The target was an ASCH domain-containing protein from Bacillales.

Target sequence: MEHSMGLYEAPFNSMKARHKTVEVRLNDPKRRKIDIGDTIRFTKLPEDGETLTVEVTALRTYPTFKDMYRDIPAKDMDADNRTIEAMVESTYEIYTQQQEIEWGTLAIEIRLLK

Starting nanobody, numbered sequentially along its chain: QVQLVESGGGLVQAGGSLRLSCAASGSVDRLLQIGWYRQAPGKERELVAAILLDLGSTYYADSVKGRFTISRDNAKNTVYLQMNSLKPEDTAVYYCAAADEKTSLYYWGQGTQVTVSS

The predicted pose of the binder on its target:
Amino acid sequence: MEHSMGLYEAPFNSMKARHKTVEVRLNDPKRRKIDIGDTIRFTKLPEDGETLTVEVTALRTYPTFKDMYRDIPAKDMDADNRTIEAMVESTYEIYTQQQEIEWGTLAIEIRLLK
Amino acid sequence: QVQLVESGGGLVQAGGSLRLSCAASGSVDRLLQIGWYRQAPGKERELVAAILLDLGSTYYADSVKGRFTISRDNAKNTVYLQMNSLKPEDTAVYYCAAADEKTSLYYWGQGTQVTVSS
């Protein structure tokens, strides 16, 4: 099954360069439809429209982003220069802690396809 | 099909505030992003702010950073643009636009006039 998601330029380019191999999301109902072996088409936004396609190689769930960042190497998220605390603070600029409690978190390991 | 309906435009004095709303209906599950564009007379349409619907990540043009805030009500499929500290240069028709997961398809609203007087 193929899924569609959007990314802004920095994370998109990092994934295209094969630096970012883990995508981080809430484990919301839409993400819970993803299975290992599925593909994800990422669209570069807000305006570019360039796409890349990845294969899902692993799925890992965590109660919190802090738990995830303690387990997954920061380099795989292209965050090697950042502390866990800085990563968590940046993540809460995007997601609320209430959303984290409601849904939990999902790490999607991916491999870039041609 | 997706329909986008803007509201909240109007006339305001410099330094004032307006809140624009964009209500999305139809096949909204396939949308990746909702954004706000503006076009002043004689100028090209420019992207002002956008929000990724799944992530909530935001984008702002440099000319509006710190003054405008884009947000979303997930329950209502509605995106808001809070415009503070308005300047005469912000005068334009503001359009809501949505990017479909098929990248060649963008949906546009009819536009709402924002006029900022000195």
């Amino acid at each position: 099954m193929e899924h569609s998601m959007g990314l802004y330029e920095a994370p998109f380019n990092s994934m295209k360069a094969r630096h970012k191999t883990v995508e981080v999301r809430l484990n919301d109902p839409k993400r819970r439809k993803i299975d290992i072996g599925d593909t994800i088409r990422f669209t570069k936004l807000p305006e570019d429209g360039e796409t890349l396609t990845v294969e899902v190689t692993a799925l890992r769930t965590y109660p919190t982003f802090k738990d995830m960042y303690r387990d997954i190497p920061a380099k795989d998220m292209d965050a090697d220069n950042r502390t866990i605390e800085a990563m968590v603070e940046s993540t809460y600029e995007i997601y609320t802690q209430q959303q984290e409690i409601e849904w939990g978190t999902l790490a999607i390991e991916i491999r870039l396809l041609k | 099909q997706v329909q986008l309906v803007e509201s909240g435009g109007g006339l305001v004095q410099a330094g004032g505030s307006l809140r624009l709303s964009c209500a999305a209906s139809g096949s909204v599950d396939r949308l990746l992003q909702i954004g706000w564009y503006r076009q002043a007379p004689g100028k090209e349409r420019e992207l002002v702010a956008a929000i990724l619907l799944d992530l909530g990540s935001t984008y702002y043009a440099d000319s509006v950073k710190g003054r405008f805030t884009i947000s979303r009500d997930n329950a209502k499929n509605t995106v808001y643009l809070q415009m503070n500290s308005l300047k005469p240069e912000d005068t334009a028709v503001y359009y809501c636009a949505a990017a479909d997961e098929k990248t060649s398809l963008y949906y546009w609203g009819q536009g709402t006039q924002v006029t900022v007087s000195s």

Every structure and outcome here was computed, and none was confirmed by experiment.

The first trial changed E to L at position 101, in the nanobody's CDR3. The glutamate lay against target S4, and its backbone hydrogen-bonded to target R41. Relative to the starting design, our reference, the substitution was predicted to be highly detrimental to binding. No reliable bound arrangement emerged. Leucine keeps the same backbone atoms, so the likely problem was an oily side chain replacing an acid near the target's basic residues.

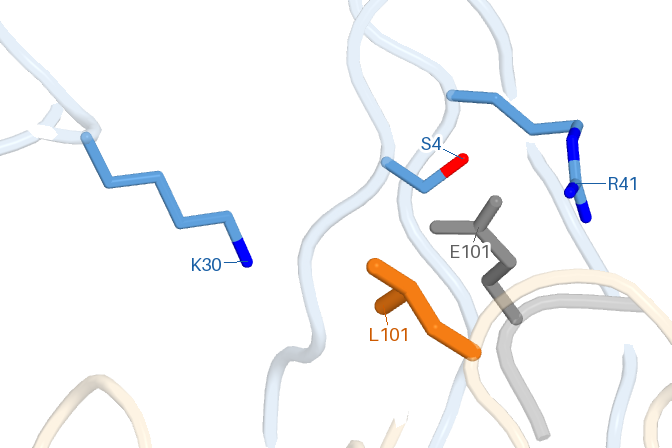
E to L at position 101 with target S4, K30 and R41, showing the old side chain in gray, the new one in orange and the target's residues in blue. Throughout, dashed lines are the polar contacts of just the one model drawn; the description keeps to bonds found in a majority of the models.

Next came Y to V at position 59, in CDR2, where the tyrosine rested on target loop residues Y8 and P46. This was likely a wash, and the reference stayed. Valine kept P46 but lost Y8, while binder D54 gained a salt bridge to target R25. Gains and losses may have balanced.

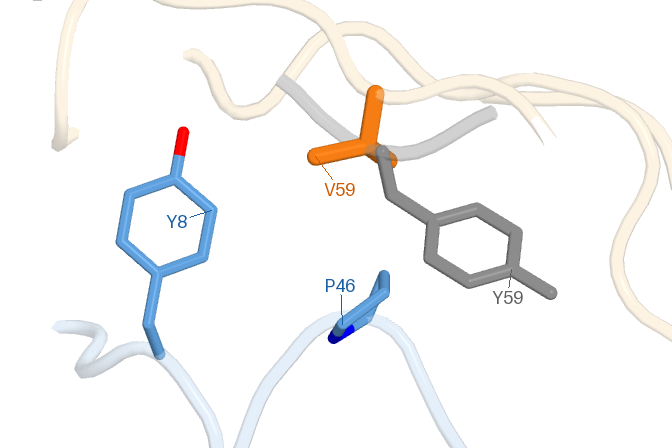
Y to V at position 59, with target Y8 and P46.

Trial 3 changed E to D at position 101, the residue contacting target S4 and R41. With this substitution, binding was presumably maintained. Aspartate made the same contacts, which suggested that the acidic group mattered more than its reach. The reference kept glutamate.

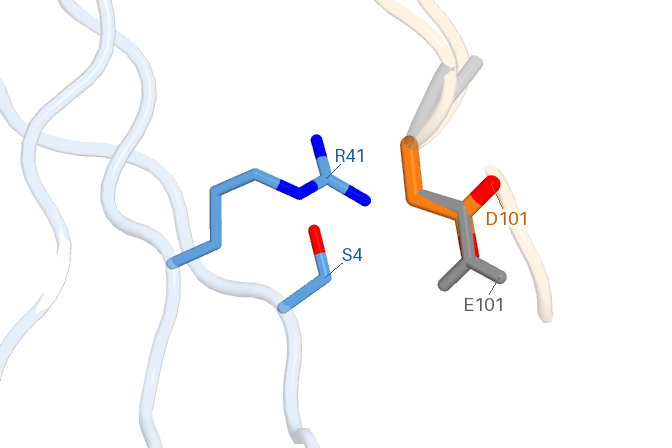
E to D at position 101, with target S4 and R41.

Trial 4 changed V to T at position 28, a CDR1 site without lasting target contact. Against the reference, the predicted outcome was a draw. Threonine, similar in shape but more polar, also stayed clear of the target and was not kept.

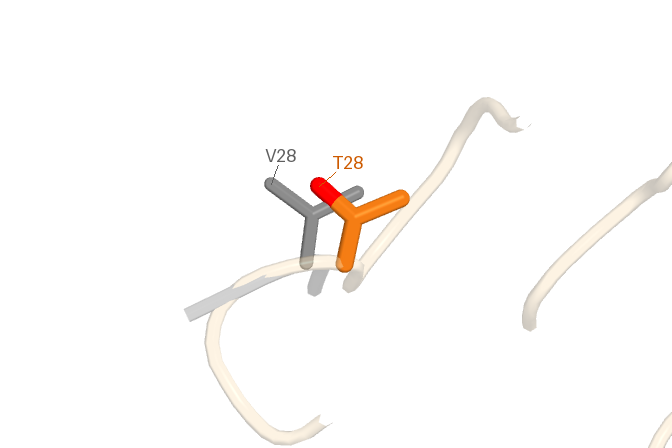
V to T at position 28, with no target residue close enough to draw.

Trial 5 changed I to Y at position 51, in CDR2, where isoleucine only grazed target Y8. The variant behaved in the model as an improved binder and became the reference. The tyrosine itself made no persistent contact. Elsewhere, binder R45 gained a salt bridge to target E47, binder Y37 bonded to the backbone of target P46, and binder D54 settled against target M5, though some leucine packing was lost. The benefit was probably indirect, through how the nanobody sat.

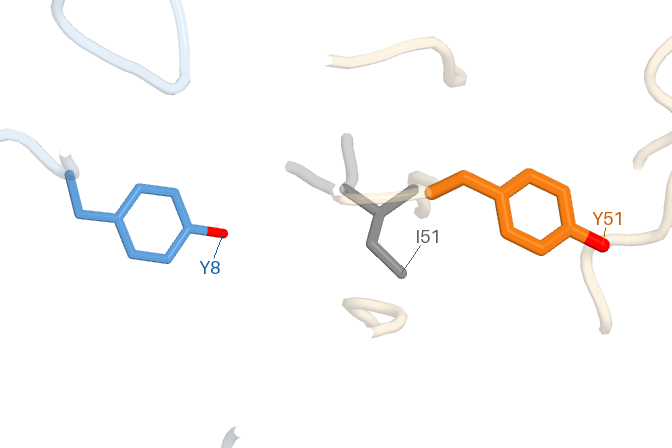
I to Y at position 51, with target Y8.

Trial 6 combined D to N at position 54 with L to M at position 55, both in CDR2. The aspartate formed salt bridges with target R25, K30 and R31, touched M5 and bonded to the backbone of G6; the leucine leaned on target R25. Introduced into the reference, the pair produced a large predicted loss in binding. The model found no dependable complex. Removing the charge facing that basic cluster was a plausible cause, but the methionine may have contributed.

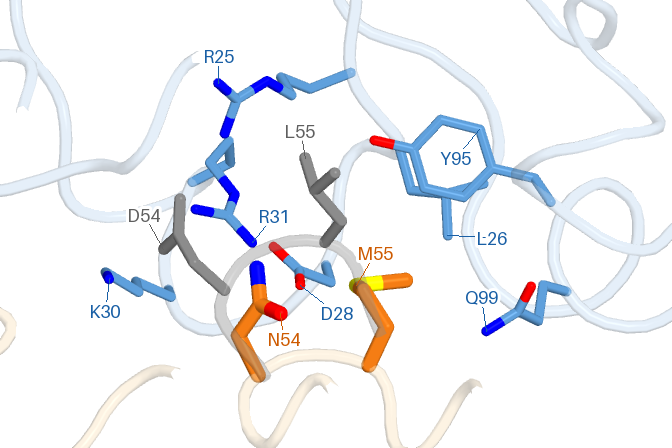
D to N at position 54 and L to M at position 55, laid onto the earlier pose, with target R25, L26, D28, K30, R31, Y95 and Q99.

Trial 7 paired L to Q at position 32, in CDR1, with L to A at position 52, in CDR2. The first leucine packed against target M5 and T43, the second against target Y8. Relative to the reference, the pair was likely very damaging to binding. Glutamine touched target L45 instead, alanine still reached Y8, and binder D54 lost its bond to target G6. Both substitutions removed hydrophobic surface, which may have loosened the fit, though neither was tested alone.

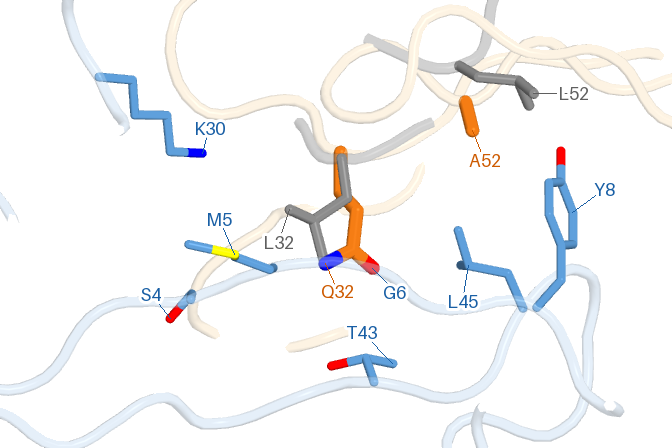
L to Q at position 32 and L to A at position 52, with target S4, M5, G6, Y8, K30, T43 and L45.

Trial 8 combined L to F at position 55 with E to L at position 101. In this reference, the leucine rested on target R25, while the glutamate made backbone bonds to target S4 and R41 and a salt bridge to K30. This was likely a major setback, with no trustworthy pose. Leucine at 101 had already been harmful alone, so we learned little about the phenylalanine.

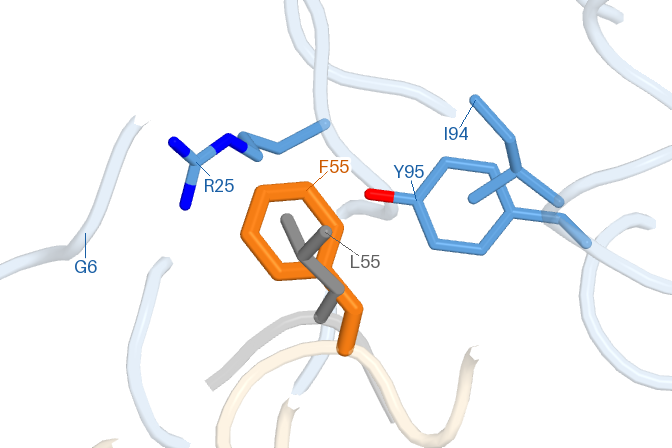
L to F at position 55, with target G6, R25, I94 and Y95.

Trial 9 brought together G to N at position 56, in CDR2, and A to L at position 99, in CDR3. The glycine's backbone bonded to target Q99, and the alanine brushed target L45. With both applied, binding was presumably enhanced, and this became the reference. Asparagine hydrogen-bonded to the backbone of target I94 and packed against Y95, while the leucine only skimmed target T43 and L45. An amide able to reach the target's helix offered one explanation, but the two substitutions could not be separated.

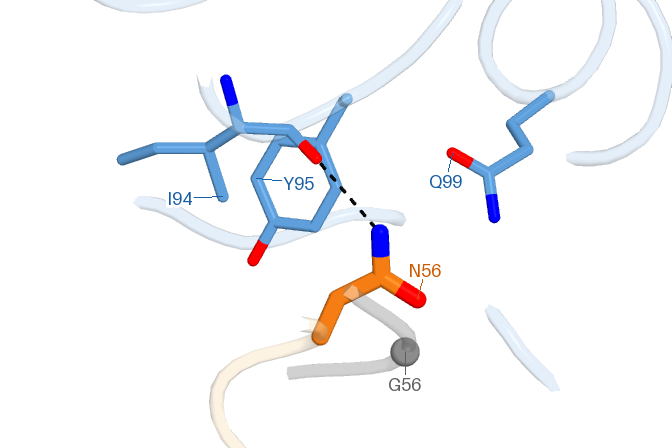
G to N at position 56, with target I94, Y95 and Q99.

Trial 10 changed L to G at position 55. By now this leucine nestled against target G6, L7, Y8 and L45. Compared with the reference, the predicted outcome was a heavy loss. Glycine gave up that packing and only glanced off target I94. Binder L32 and D54 both left target M5, and D54 came near the like-charged target D28. The leucine had probably anchored the loop.

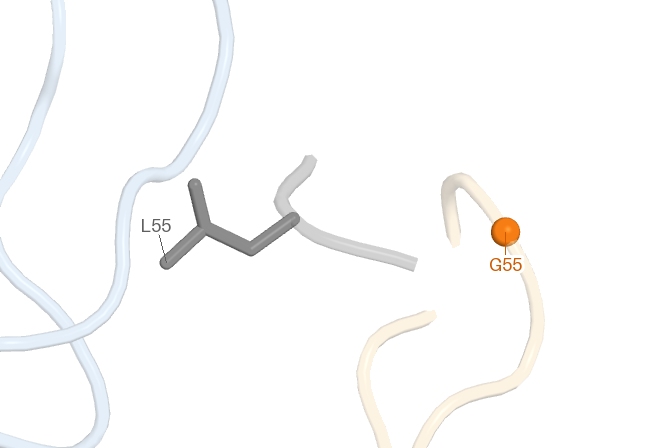
L to G at position 55, with the old binder laid onto the new pose and no target residue close enough to draw.

Trial 11 joined L to K at position 32 with D to W at position 54. The leucine touched target M5, and the aspartate paired with target R25, K30 and R31. The variant behaved in the model as a severely compromised binder, without a credible bound pose. Putting a charge at a hydrophobic contact could have done this, as could replacing a small acid with a bulky ring.

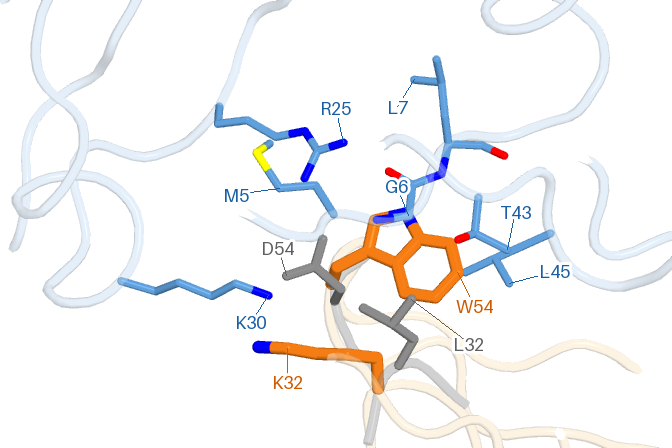
D to W at position 54 and L to K at position 32, laid onto the earlier pose, with target M5, G6, L7, R25, K30, T43 and L45.

Trial 12 changed Y to R at position 59, where tyrosine lay on target P46. Introduced into the reference, it produced no net change in predicted binding and was not kept. Arginine made only faint contact with P46, but binder Y37 regained its bond to that proline's backbone, perhaps compensating.

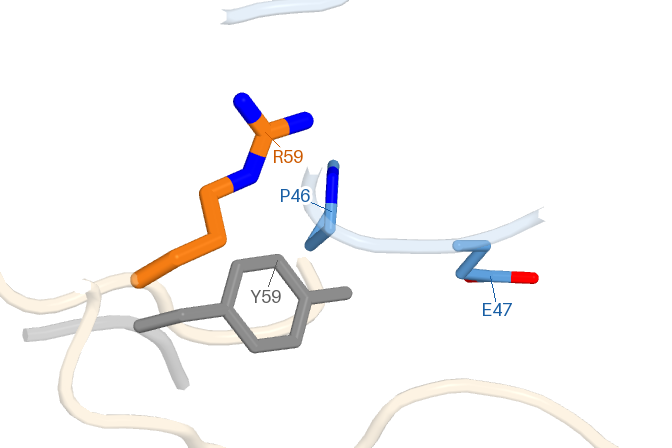
Y to R at position 59, with target P46 and E47.

Trial 13 changed S to L at position 104, in CDR3. The serine hydrogen-bonded to R41 and T43 on a target strand. Relative to the reference, the substitution was likely beneficial for binding, and it was carried forward. Leucine packed against those same residues, and binder N56 added a hydrogen bond to target Q99. Arginine has a hydrocarbon stem and threonine a methyl group, so covering them may have been worth more than serine's hydrogen bonds.

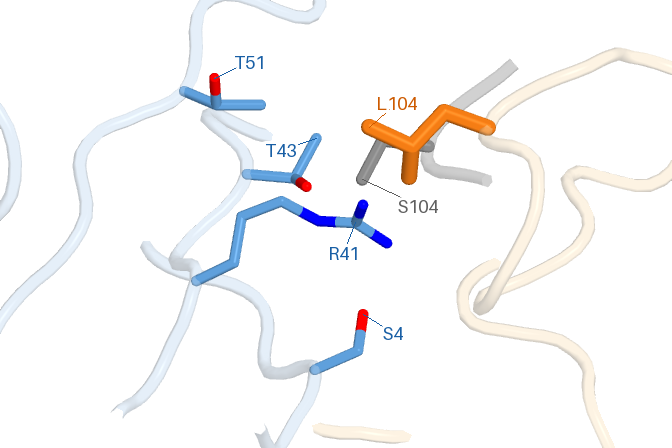
S to L at position 104, with target S4, R41, T43 and T51.

Trial 14 moved next door, changing L to R at position 105, which had no regular contact with the target. This likely made no real difference. Arginine did not engage the target either, which probably explained the tolerance, and the reference kept leucine.

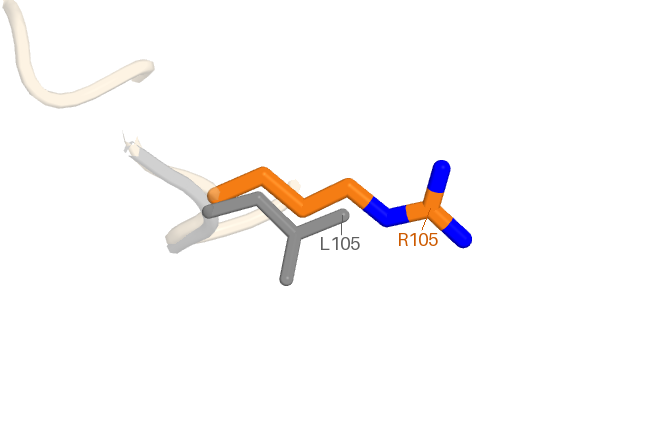
L to R at position 105, with no target residue close enough to draw.

Trial 15 changed Y to I at position 59, still resting on target P46. With this substitution, binding was presumably reduced. Isoleucine touched both Y8 and P46 on the target, while binder L55 lost target L45. Since valine and arginine had been tolerated in earlier references, these contacts offered no clear explanation.

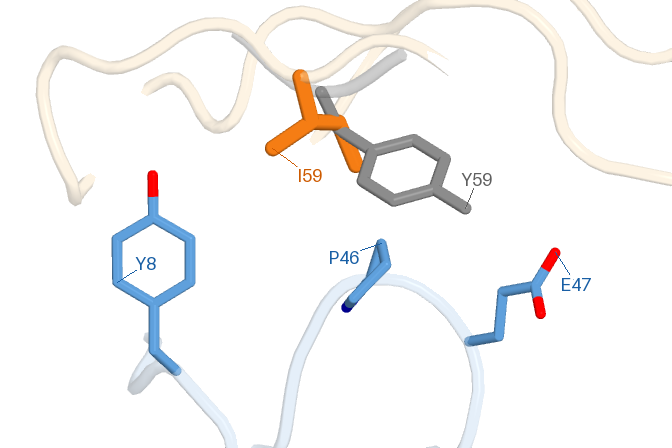
Y to I at position 59, with target Y8, P46 and E47.

Trial 16 changed L to E at position 104, where leucine covered target R41 and T43. Against the reference, the predicted outcome was a loss. Glutamate formed a salt bridge with R41 but left T43, and binder K102 lost its backbone bond to R41. As with serine, a polar interaction seemed to be worth less here than hydrophobic coverage.

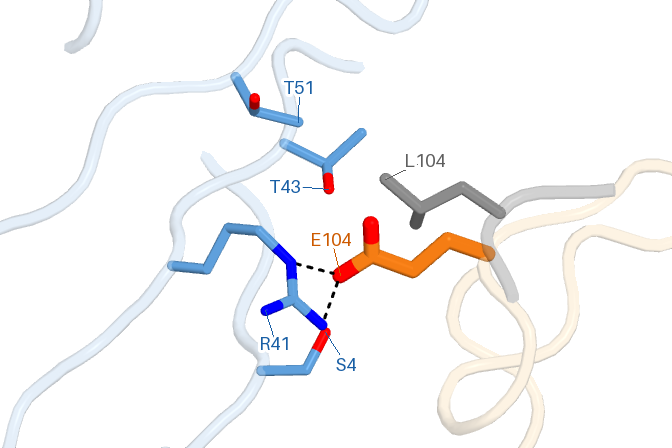
L to E at position 104, with target S4, R41, T43 and T51.

Trial 17 combined L to V at position 99 with Y to L at position 106, both in CDR3. The old residues lightly touched target L45 and P46, respectively. The variant behaved in the model as a weaker binder. Neither smaller side chain kept a stable target contact. Those light touches, or support for the loop's shape, may have mattered, but neither substitution could be singled out.

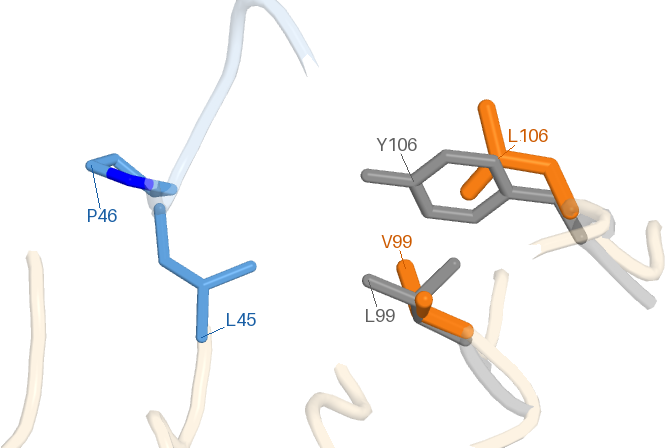
L to V at position 99 and Y to L at position 106, with target L45 and P46.

Trial 18 changed L to Y at position 55, the residue set against target G6, L7, Y8 and L45. Introduced into the reference, it produced a large predicted loss in binding. Tyrosine kept G6, L7 and Y8, traded L45 for R25, and hydrogen-bonded to the backbone of Y8. However, binder D54 lost its backbone bond to target R25, and binder N56 its bond to target I94. The ring probably displaced its neighbors, suggesting that this site needed some bulk, but not too much.

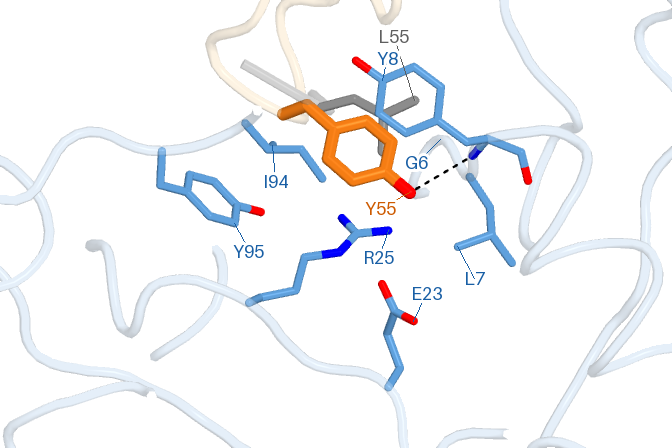
L to Y at position 55, with target G6, L7, Y8, E23, R25, I94 and Y95.

The best design was therefore the one from trial 13, carrying I to Y at position 51, G to N at position 56, A to L at position 99 and S to L at position 104. It was predicted to bind far better than the starting nanobody, with a confidently modelled interface.

Final sequence: QVQLVESGGGLVQAGGSLRLSCAASGSVDRLLQIGWYRQAPGKERELVAAYLLDLNSTYYADSVKGRFTISRDNAKNTVYLQMNSLKPEDTAVYYCAALDEKTLLYYWGQGTQVTVSS

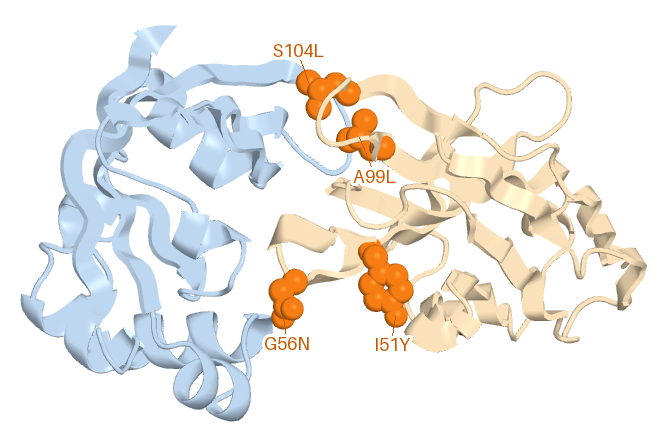
The whole final complex, with the target in pale blue, the binder in pale orange and the side chains that differ from the start as orange spheres.

So what did this target want? The predictions favored acids facing its basic residues: binder D54 against target R25, K30 and R31, and binder E101 near target K30, where aspartate also served in the starting design. They favored leucine at binder position 55, against target G6, L7, Y8 and L45, and at 104, across target R41 and T43. Binder L32 and L52 added packing on target M5, Y8 and P46, although their evidence came only from paired substitutions. Binder N56, reaching target I94, Y95 and Q99, was favored together with L99, and binder Y51 appeared to help indirectly.

The predictions argued against leucine at binder position 101, glycine or tyrosine at 55, glutamate at 104, isoleucine at 59, and shrinking 99 and 106 together. Both variants that removed the acid at 54 also fared very poorly, though each carried another substitution. Binder positions 28 and 105, away from the target, tolerated the changes tried.